# Changes to a minibinder against Pneumocystis 5'-deoxynucleotidase

The target was a 5'-deoxynucleotidase from Pneumocystis.

Target sequence: MYRMSIISMLCTEPSINRDKCIKMALIHDMAECIVGDITPFDKISPEEKHQRELEAMITLTSKILPKTRSQAAKEMIDLFLEYEEGKTPEALFVKDIDKFELLVQMVEYEKRTRKNLQQFLCVIPKIRNSLILEWVNDVLKEREEFWASINQ

Starting binder: NRRRRLERAARLFRPVIEDFSDDAKMFFELFAEDAGDEDFTTDDARFFFRGAEFMFDDEDDSLTLRFMMEYFLEVLQ

Computed backbone of the complex, before any changes:
Amino acid sequence: MYRMSIISMLCTEPSINRDKCIKMALIHDMAECIVGDITPFDKISPEEKHQRELEAMITLTSKILPKTRSQAAKEMIDLFLEYEEGKTPEALFVKDIDKFELLVQMVEYEKRTRKNLQQFLCVIPKIRNSLILEWVNDVLKEREEFWASINQ
Amino acid sequence: NRRRRLERAARLFRPVIEDFSDDAKMFFELFAEDAGDEDFTTDDARFFFRGAEFMFDDEDDSLTLRFMMEYFLEVLQ
């Protein structure tokens, strides 16, 4: 649950608010956990998925946070909406971390199963942040070293 | 037995799979090969579901692909 937030702690770009990215990643992970494993038949459109996640966040903040913490609840909702809209530098950074984390999982899976998941590399062109692309290159180097060791 | 269930699932899914894009067909086949293994976990399934979402989120097939993968797992139970 915490991997995107931990990865967000590695942000060194001065124009991006690192603490905001950490919070945003936590809020995103929480919303997904509450909604759980909803099948595509339960959700016909991306807009309906977003609406259910928003309703889950509203329910969580109203049930868990006392009335005296209404400002914290507002911050959590605002961070969720900012991530979903995907326009601010922080939201774009966290969305790129999400794609990077998938590639990390891909390499972990390949190492465990020895099954080639090359098709997953097609997410790389969707990653825009240059720092995160440097991290992707390191992961791809690790992947190349693994496959080279198997072919011997 | 597990092999018989897999063969039955393949027959049921073939007409739907034929309508997929080539990339979606390849993705489902990759998933189905691994989902038949006894050490395939629910975390592995979530990983494939996330992969499909990122790769096919703008295609008409994405919801059908997710359904096919989930139903395939149910048949294996």

All structures and binding outcomes here are predictions from modelled interfaces, not measurements.

## 1. F54H

The F54H variant was predicted to bind better than the starting design. In binder helix 3, F54 had rested against target D98, K99, L102 and V123, with a backbone hydrogen bond to K126. Histidine kept all but the V123 contact, and its polar ring may have better suited the charged neighbours. The change was carried forward.

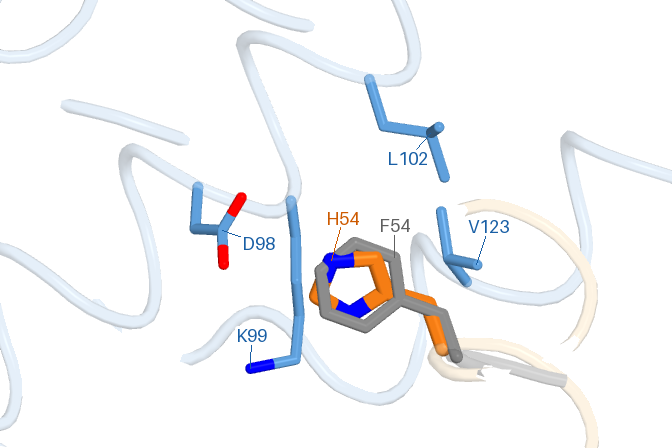
F54H beside target D98, K99, L102 and V123, with the old side chain gray, the new one orange and target residues blue. Here and below, any dashes link polar atoms that lie close in one sampled model; the discussion ignores those that don't recur across predictions.

## 2. F67G

F67G came out ahead of the best design so far in the prediction. In binder helix 4, F67 had by now settled against target K43, whereas glycine only grazed target P40. Removing the ring may have eased the fit against this loop, though the contacts did not explain the gain. G67 was kept.

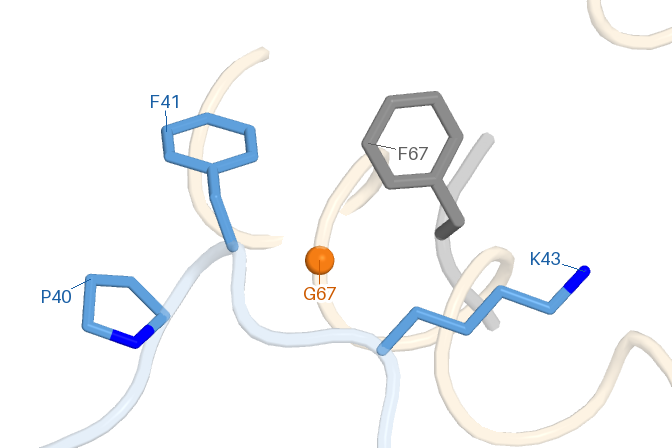
F67G with target P40, F41 and K43.

## 3. D34F

D34F probably impaired binding, according to the model, and was dropped. In binder helix 2, D34 had made a hydrogen bond to target Y109 and a salt bridge to K115. Phenylalanine lay against both and reached target L117, but this nonpolar contact apparently could not replace the polar bonds.

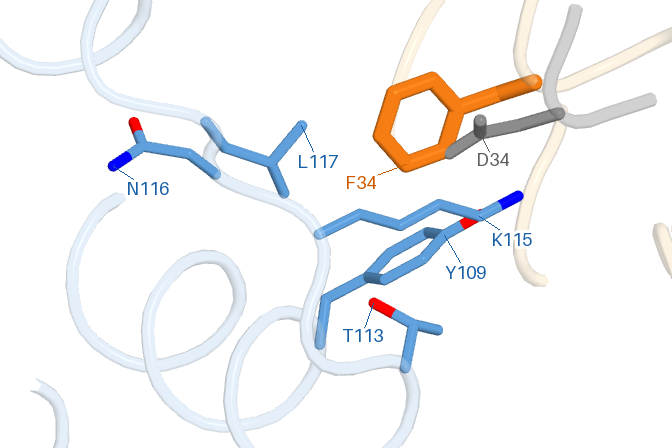
D34F with target Y109, K115 and L117.

## 4. H54F

Given H54F, the binder was expected to bind worse. Both rings touched target D98, K99 and L102, and the backbone bond to K126 survived. In the best design so far, however, histidine also formed a hydrogen bond to target D98, which phenylalanine could not make. That bond plausibly explained the preference, and H54 stayed.

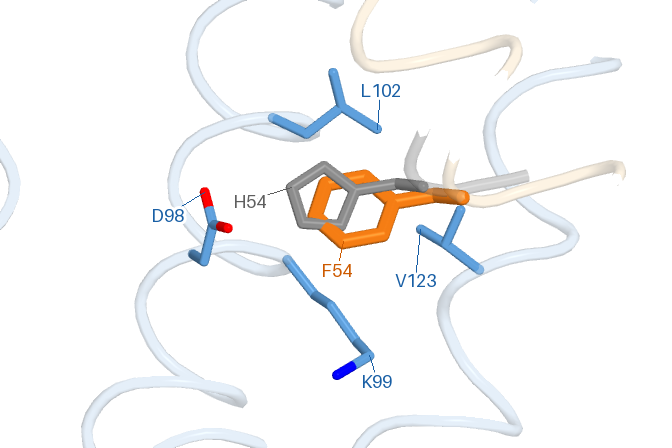
H54F with target D98, K99, L102 and V123.

## 5. F27K

F27K was predicted to be strongly detrimental to binding and was discarded. F27, in binder helix 2, had sat against target Q119 and F120. With lysine, the model could not place the binder reliably, so no new contacts could be read. A charge was probably poorly tolerated beside the target's aromatic ring.

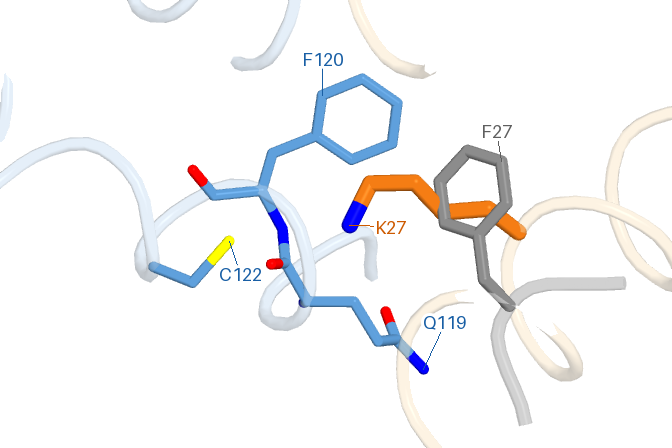
F27K with target Q119, F120 and C122.

## 6. F27I

The F27I variant bound better in the model and became the best design so far. Isoleucine retained the contacts with target Q119 and F120. Elsewhere, binder F48 reached target L117, H54 reached V123 and L63 reached I38, while some contacts disappeared, including the salt bridge from binder E53 to target K49. A more compact hydrophobic side chain may have let the helices settle more favorably.

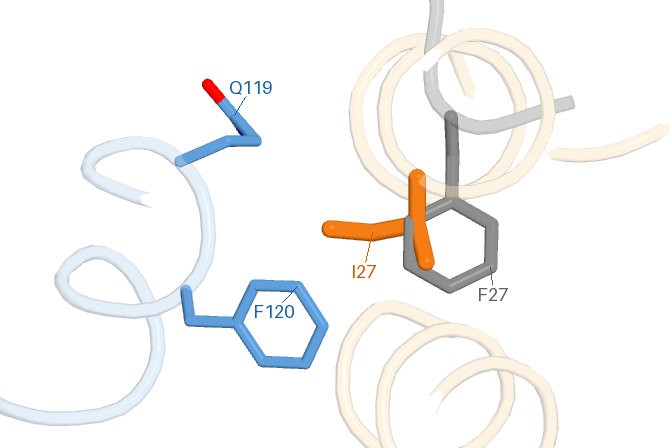
F27I with target Q119 and F120.

## 7. F48Y

F48Y fell far behind the best design so far in predicted binding and was not kept. In binder helix 3, F48 had nestled against target Y109, L117 and F120; tyrosine retained only F120. The added hydroxyl probably fitted poorly in this hydrophobic patch, and a new salt bridge from binder D57 to target K126 did not compensate.

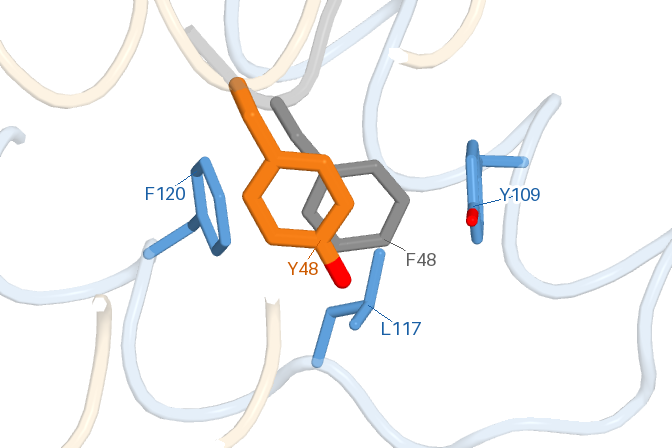
F48Y with target Y109, L117 and F120.

## 8. Y71L

Y71L probably weakened binding, by the model's estimate, so Y71 stayed. This tyrosine in binder helix 4 had made no consistent contact with the target. Leucine reached target P40 and F41, but binder L12 lost its hold on F41. The new contacts may simply have displaced a useful one.

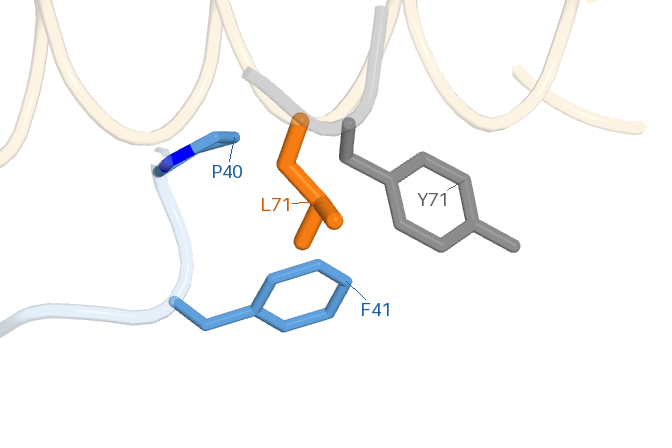
Y71L with target P40 and F41, the old binder laid onto the new pose.

## 9. F47M

With F47M, the binder was predicted to bind less well, and the change was dropped. F47, in binder helix 3, had spanned target L102, Q105, M106, Y109, L117 and F120. Methionine lost L102 and M106, and the binder shifted on the target. A slender, flexible chain seemed unable to fill the space as the ring had.

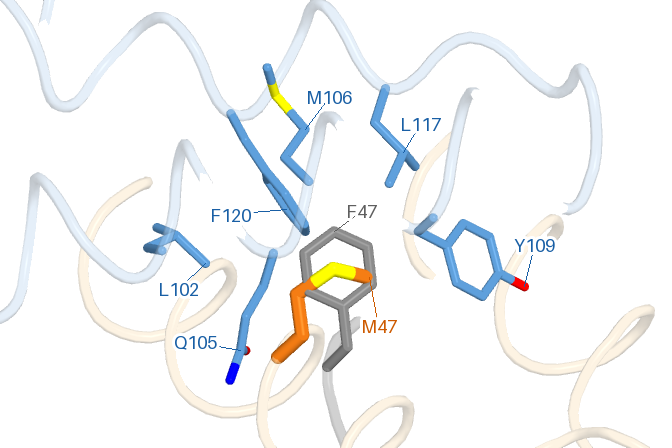
F47M with target L102, Q105, M106, Y109, L117 and F120.

## 10. D37S

D37S was predicted to be about neutral for binding and was not adopted. D37, in a binder loop, had formed a salt bridge with target K115, whereas serine had no lasting target contact. Binder E33 took up a salt bridge to K115, and the backbone of binder L30 hydrogen-bonded to it, which may have offset the loss.

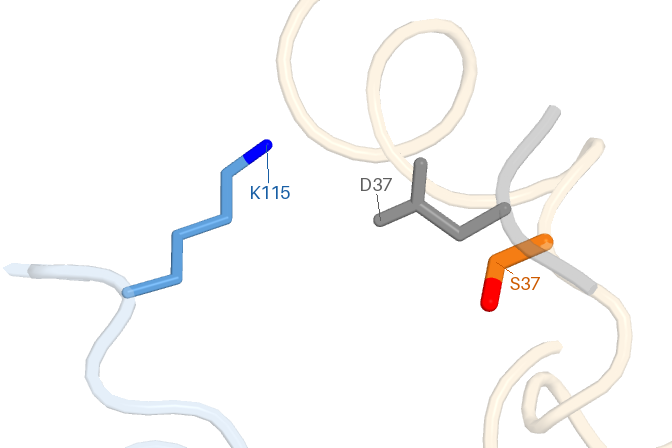
D37S with target K115.

## 11. D44V

The D44V variant was predicted to bind far worse and was discarded. In binder helix 3, D44 had leaned on target Y109 and formed a salt bridge with R112. Valine had no charge to offer the arginine, which may have contributed, but the model gave no dependable arrangement of the complex to examine.

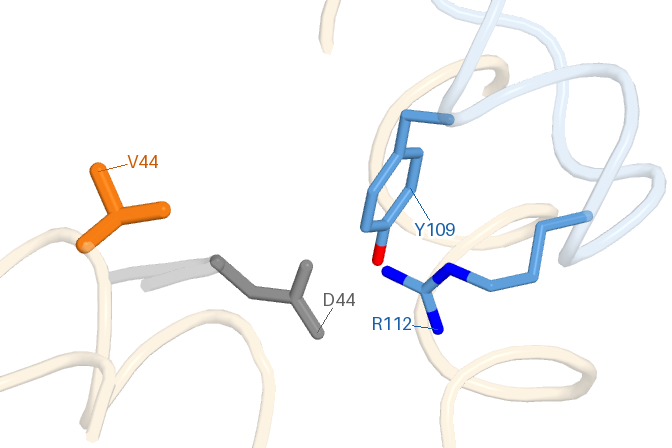
D44V with target Y109 and R112, the variant laid onto the earlier design's pose.

## 12. F47N

F47N came out far behind the best design so far in the model and was dropped. Asparagine hydrogen-bonded to the backbone of target L102 and still touched Q105, but gave up the ring's contacts with M106, Y109, L117 and F120. Binder F48 also lost target F120. A small polar residue apparently left too much hydrophobic surface uncovered.

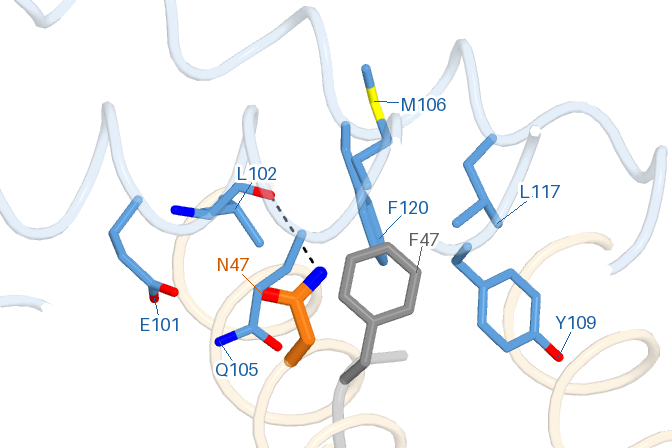
F47N with target L102, Q105, M106, Y109, L117 and F120.

## 13. I27A

I27A probably impaired binding severely, according to the prediction, so I27 stayed. Isoleucine had lain against target Q119 and F120, while alanine only brushed F120. A methyl group was likely too small to bridge the gap between binder helix 2 and the target.

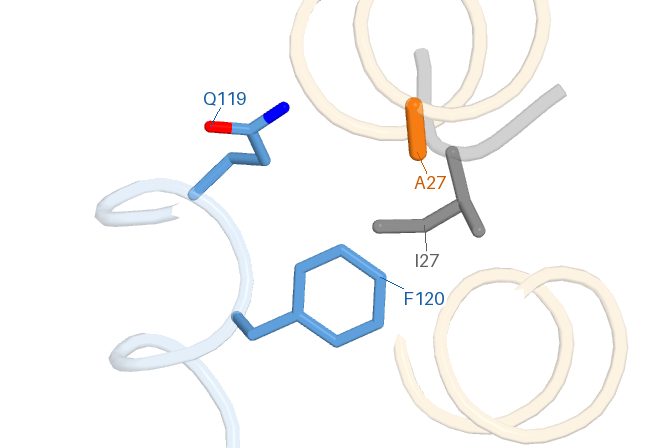
I27A with target Q119 and F120.

## 14. D34I

Given D34I, the binder was expected to bind more weakly, and D34 was retained. Isoleucine still touched target K115, but the salt bridge to it and the hydrogen bond to target Y109 were gone. Binder F47 also lost contact with Y109. As with phenylalanine, a hydrophobic residue seemed a poor substitute for the carboxylate.

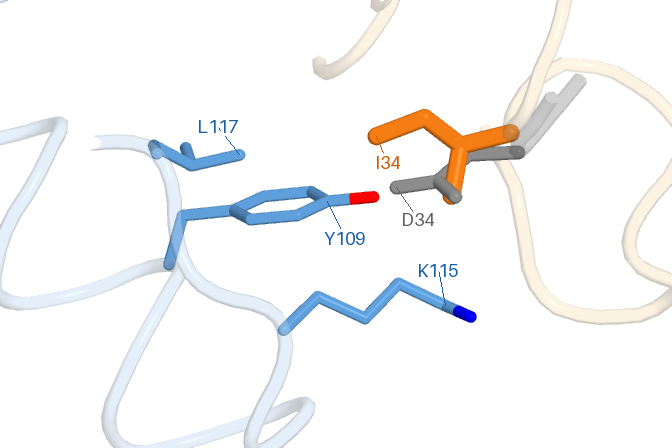
D34I with target Y109, K115 and L117.

## 15. M68A

M68A was predicted to be highly detrimental and was not kept. At this position in binder helix 4, both methionine and alanine only skimmed target P40, so direct contact did not explain the result. However, binder L12 lost target F41, and binder F13 lost P40 and F41. Methionine may have supported the binder's own packing, holding helix 1 against that loop.

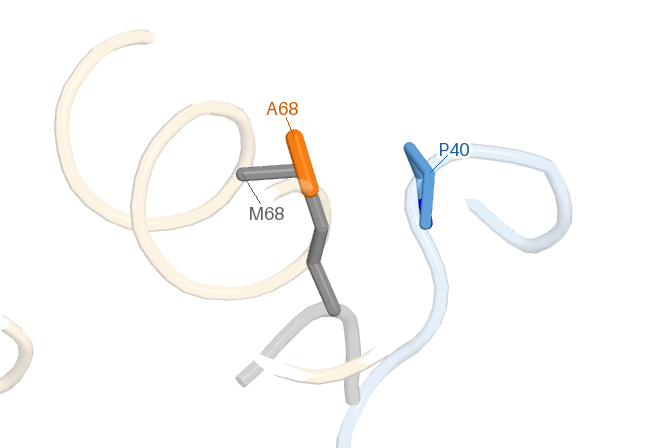
M68A with target P40.

## 16. F47L

The F47L variant bound worse in the model and was set aside. Leucine preserved contact with target Q105, M106, Y109 and F120 but missed L102 and L117. Like methionine, it cost less than asparagine had, suggesting that hydrophobicity helped here but that full coverage took the larger ring.

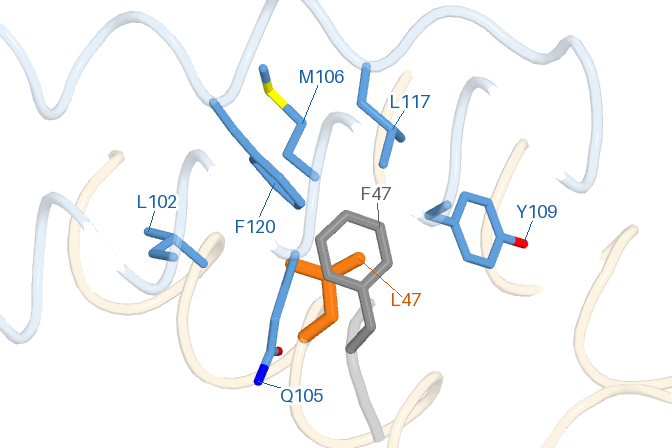
F47L with target L102, Q105, M106, Y109, L117 and F120.

## 17. R50E

R50E landed far behind the best design so far in predicted binding and was discarded. In binder helix 3, R50 had formed salt bridges with target D98 and E101, hydrogen-bonded to the D98 backbone and rested on L102. Glutamate lost these and put a negative charge near target E32 and D98, probably turning attraction into repulsion.

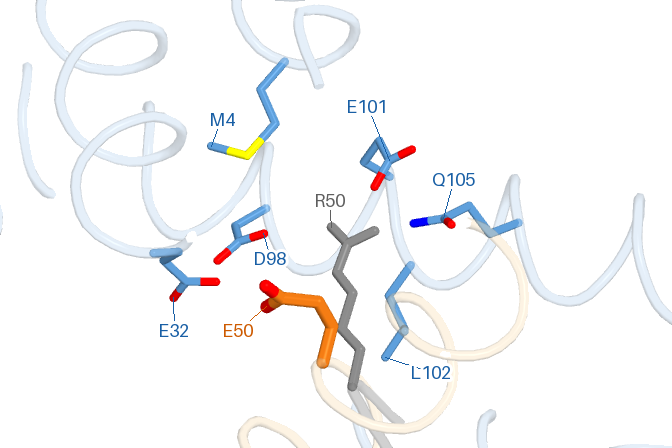
R50E with target E32, D98, E101 and L102.

## 18. D44E

D44E probably weakened binding greatly, by the model's estimate, so D44 stayed. Glutamate kept both the contact with target Y109 and the salt bridge to R112, leaving the size of the loss unexplained locally. Its extra length may have disturbed the wider fit: binder F48 lost target L117, and binder F13 lost target F41.

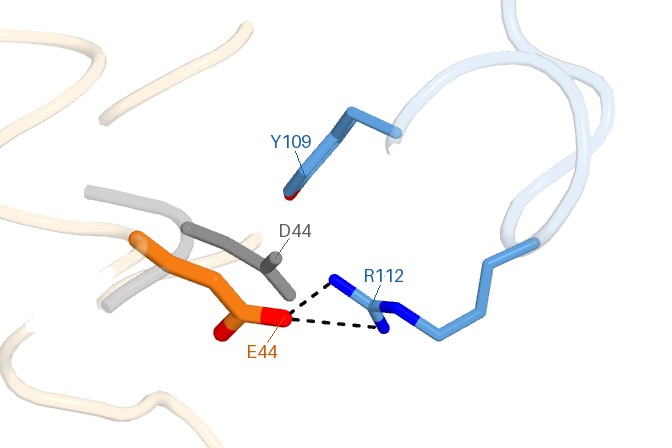
D44E with target Y109 and R112.

## 19. I27Y

With I27Y, the binder was predicted to bind worse, and I27 was retained. Tyrosine still met target Q119 and F120, but binder M26 lost Q119, and binder L12 and F13 lost target F41. As with the original phenylalanine, a bulky ring seemed to seat the binder less well than isoleucine did.

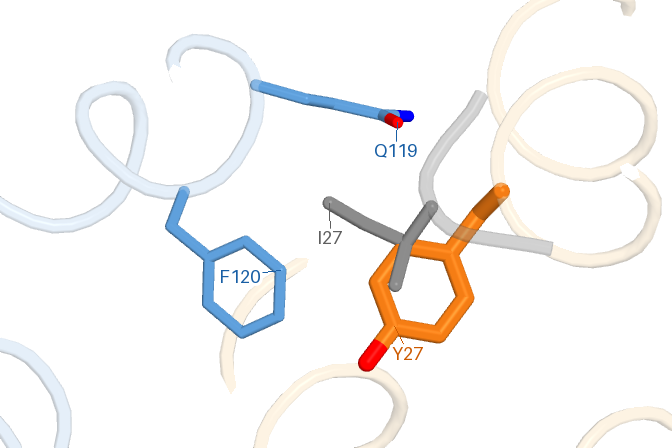
I27Y with target Q119 and F120.

## What the predictions favor for this target

The best design overall carried F27I, F54H and F67G. It was predicted to bind far better than the start, with a confidently modelled interface.

Final binder: NRRRRLERAARLFRPVIEDFSDDAKMIFELFAEDAGDEDFTTDDARFFFRGAEHMFDDEDDSLTLRGMMEYFLEVLQ

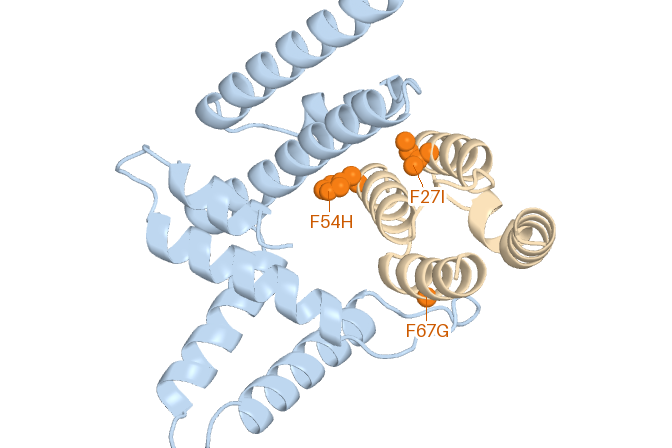
The final complex, with the target pale blue, the binder pale orange and the side chains that differ from the start as orange spheres.

The predictions favored a hydrophobic centre over target L102, M106, Y109, L117 and F120. Binder positions 47 and 48 did best as phenylalanine, with smaller residues at 47 and an added hydroxyl at 48 disfavored. Position 27, facing target Q119 and F120, preferred isoleucine to the aromatic, tiny or charged residues tried.

Around that centre, the model favored matched polar partners: binder R50 for target D98 and E101, H54 for target D98, D34 for target Y109 and K115, and D44 for target R112. Charge alone was not enough at 44, where even glutamate fared badly, while the charge at binder 37 appeared dispensable.

At the target's P40 and F41 loop, the predictions favored glycine over phenylalanine at binder 67 and keeping M68 and Y71, with binder L12 and F13 resting on the loop. They argued against placing an acid at binder 50, trading the aspartates at 34 and 44 for hydrophobic residues, or assuming that a residue with little target contact could be changed freely.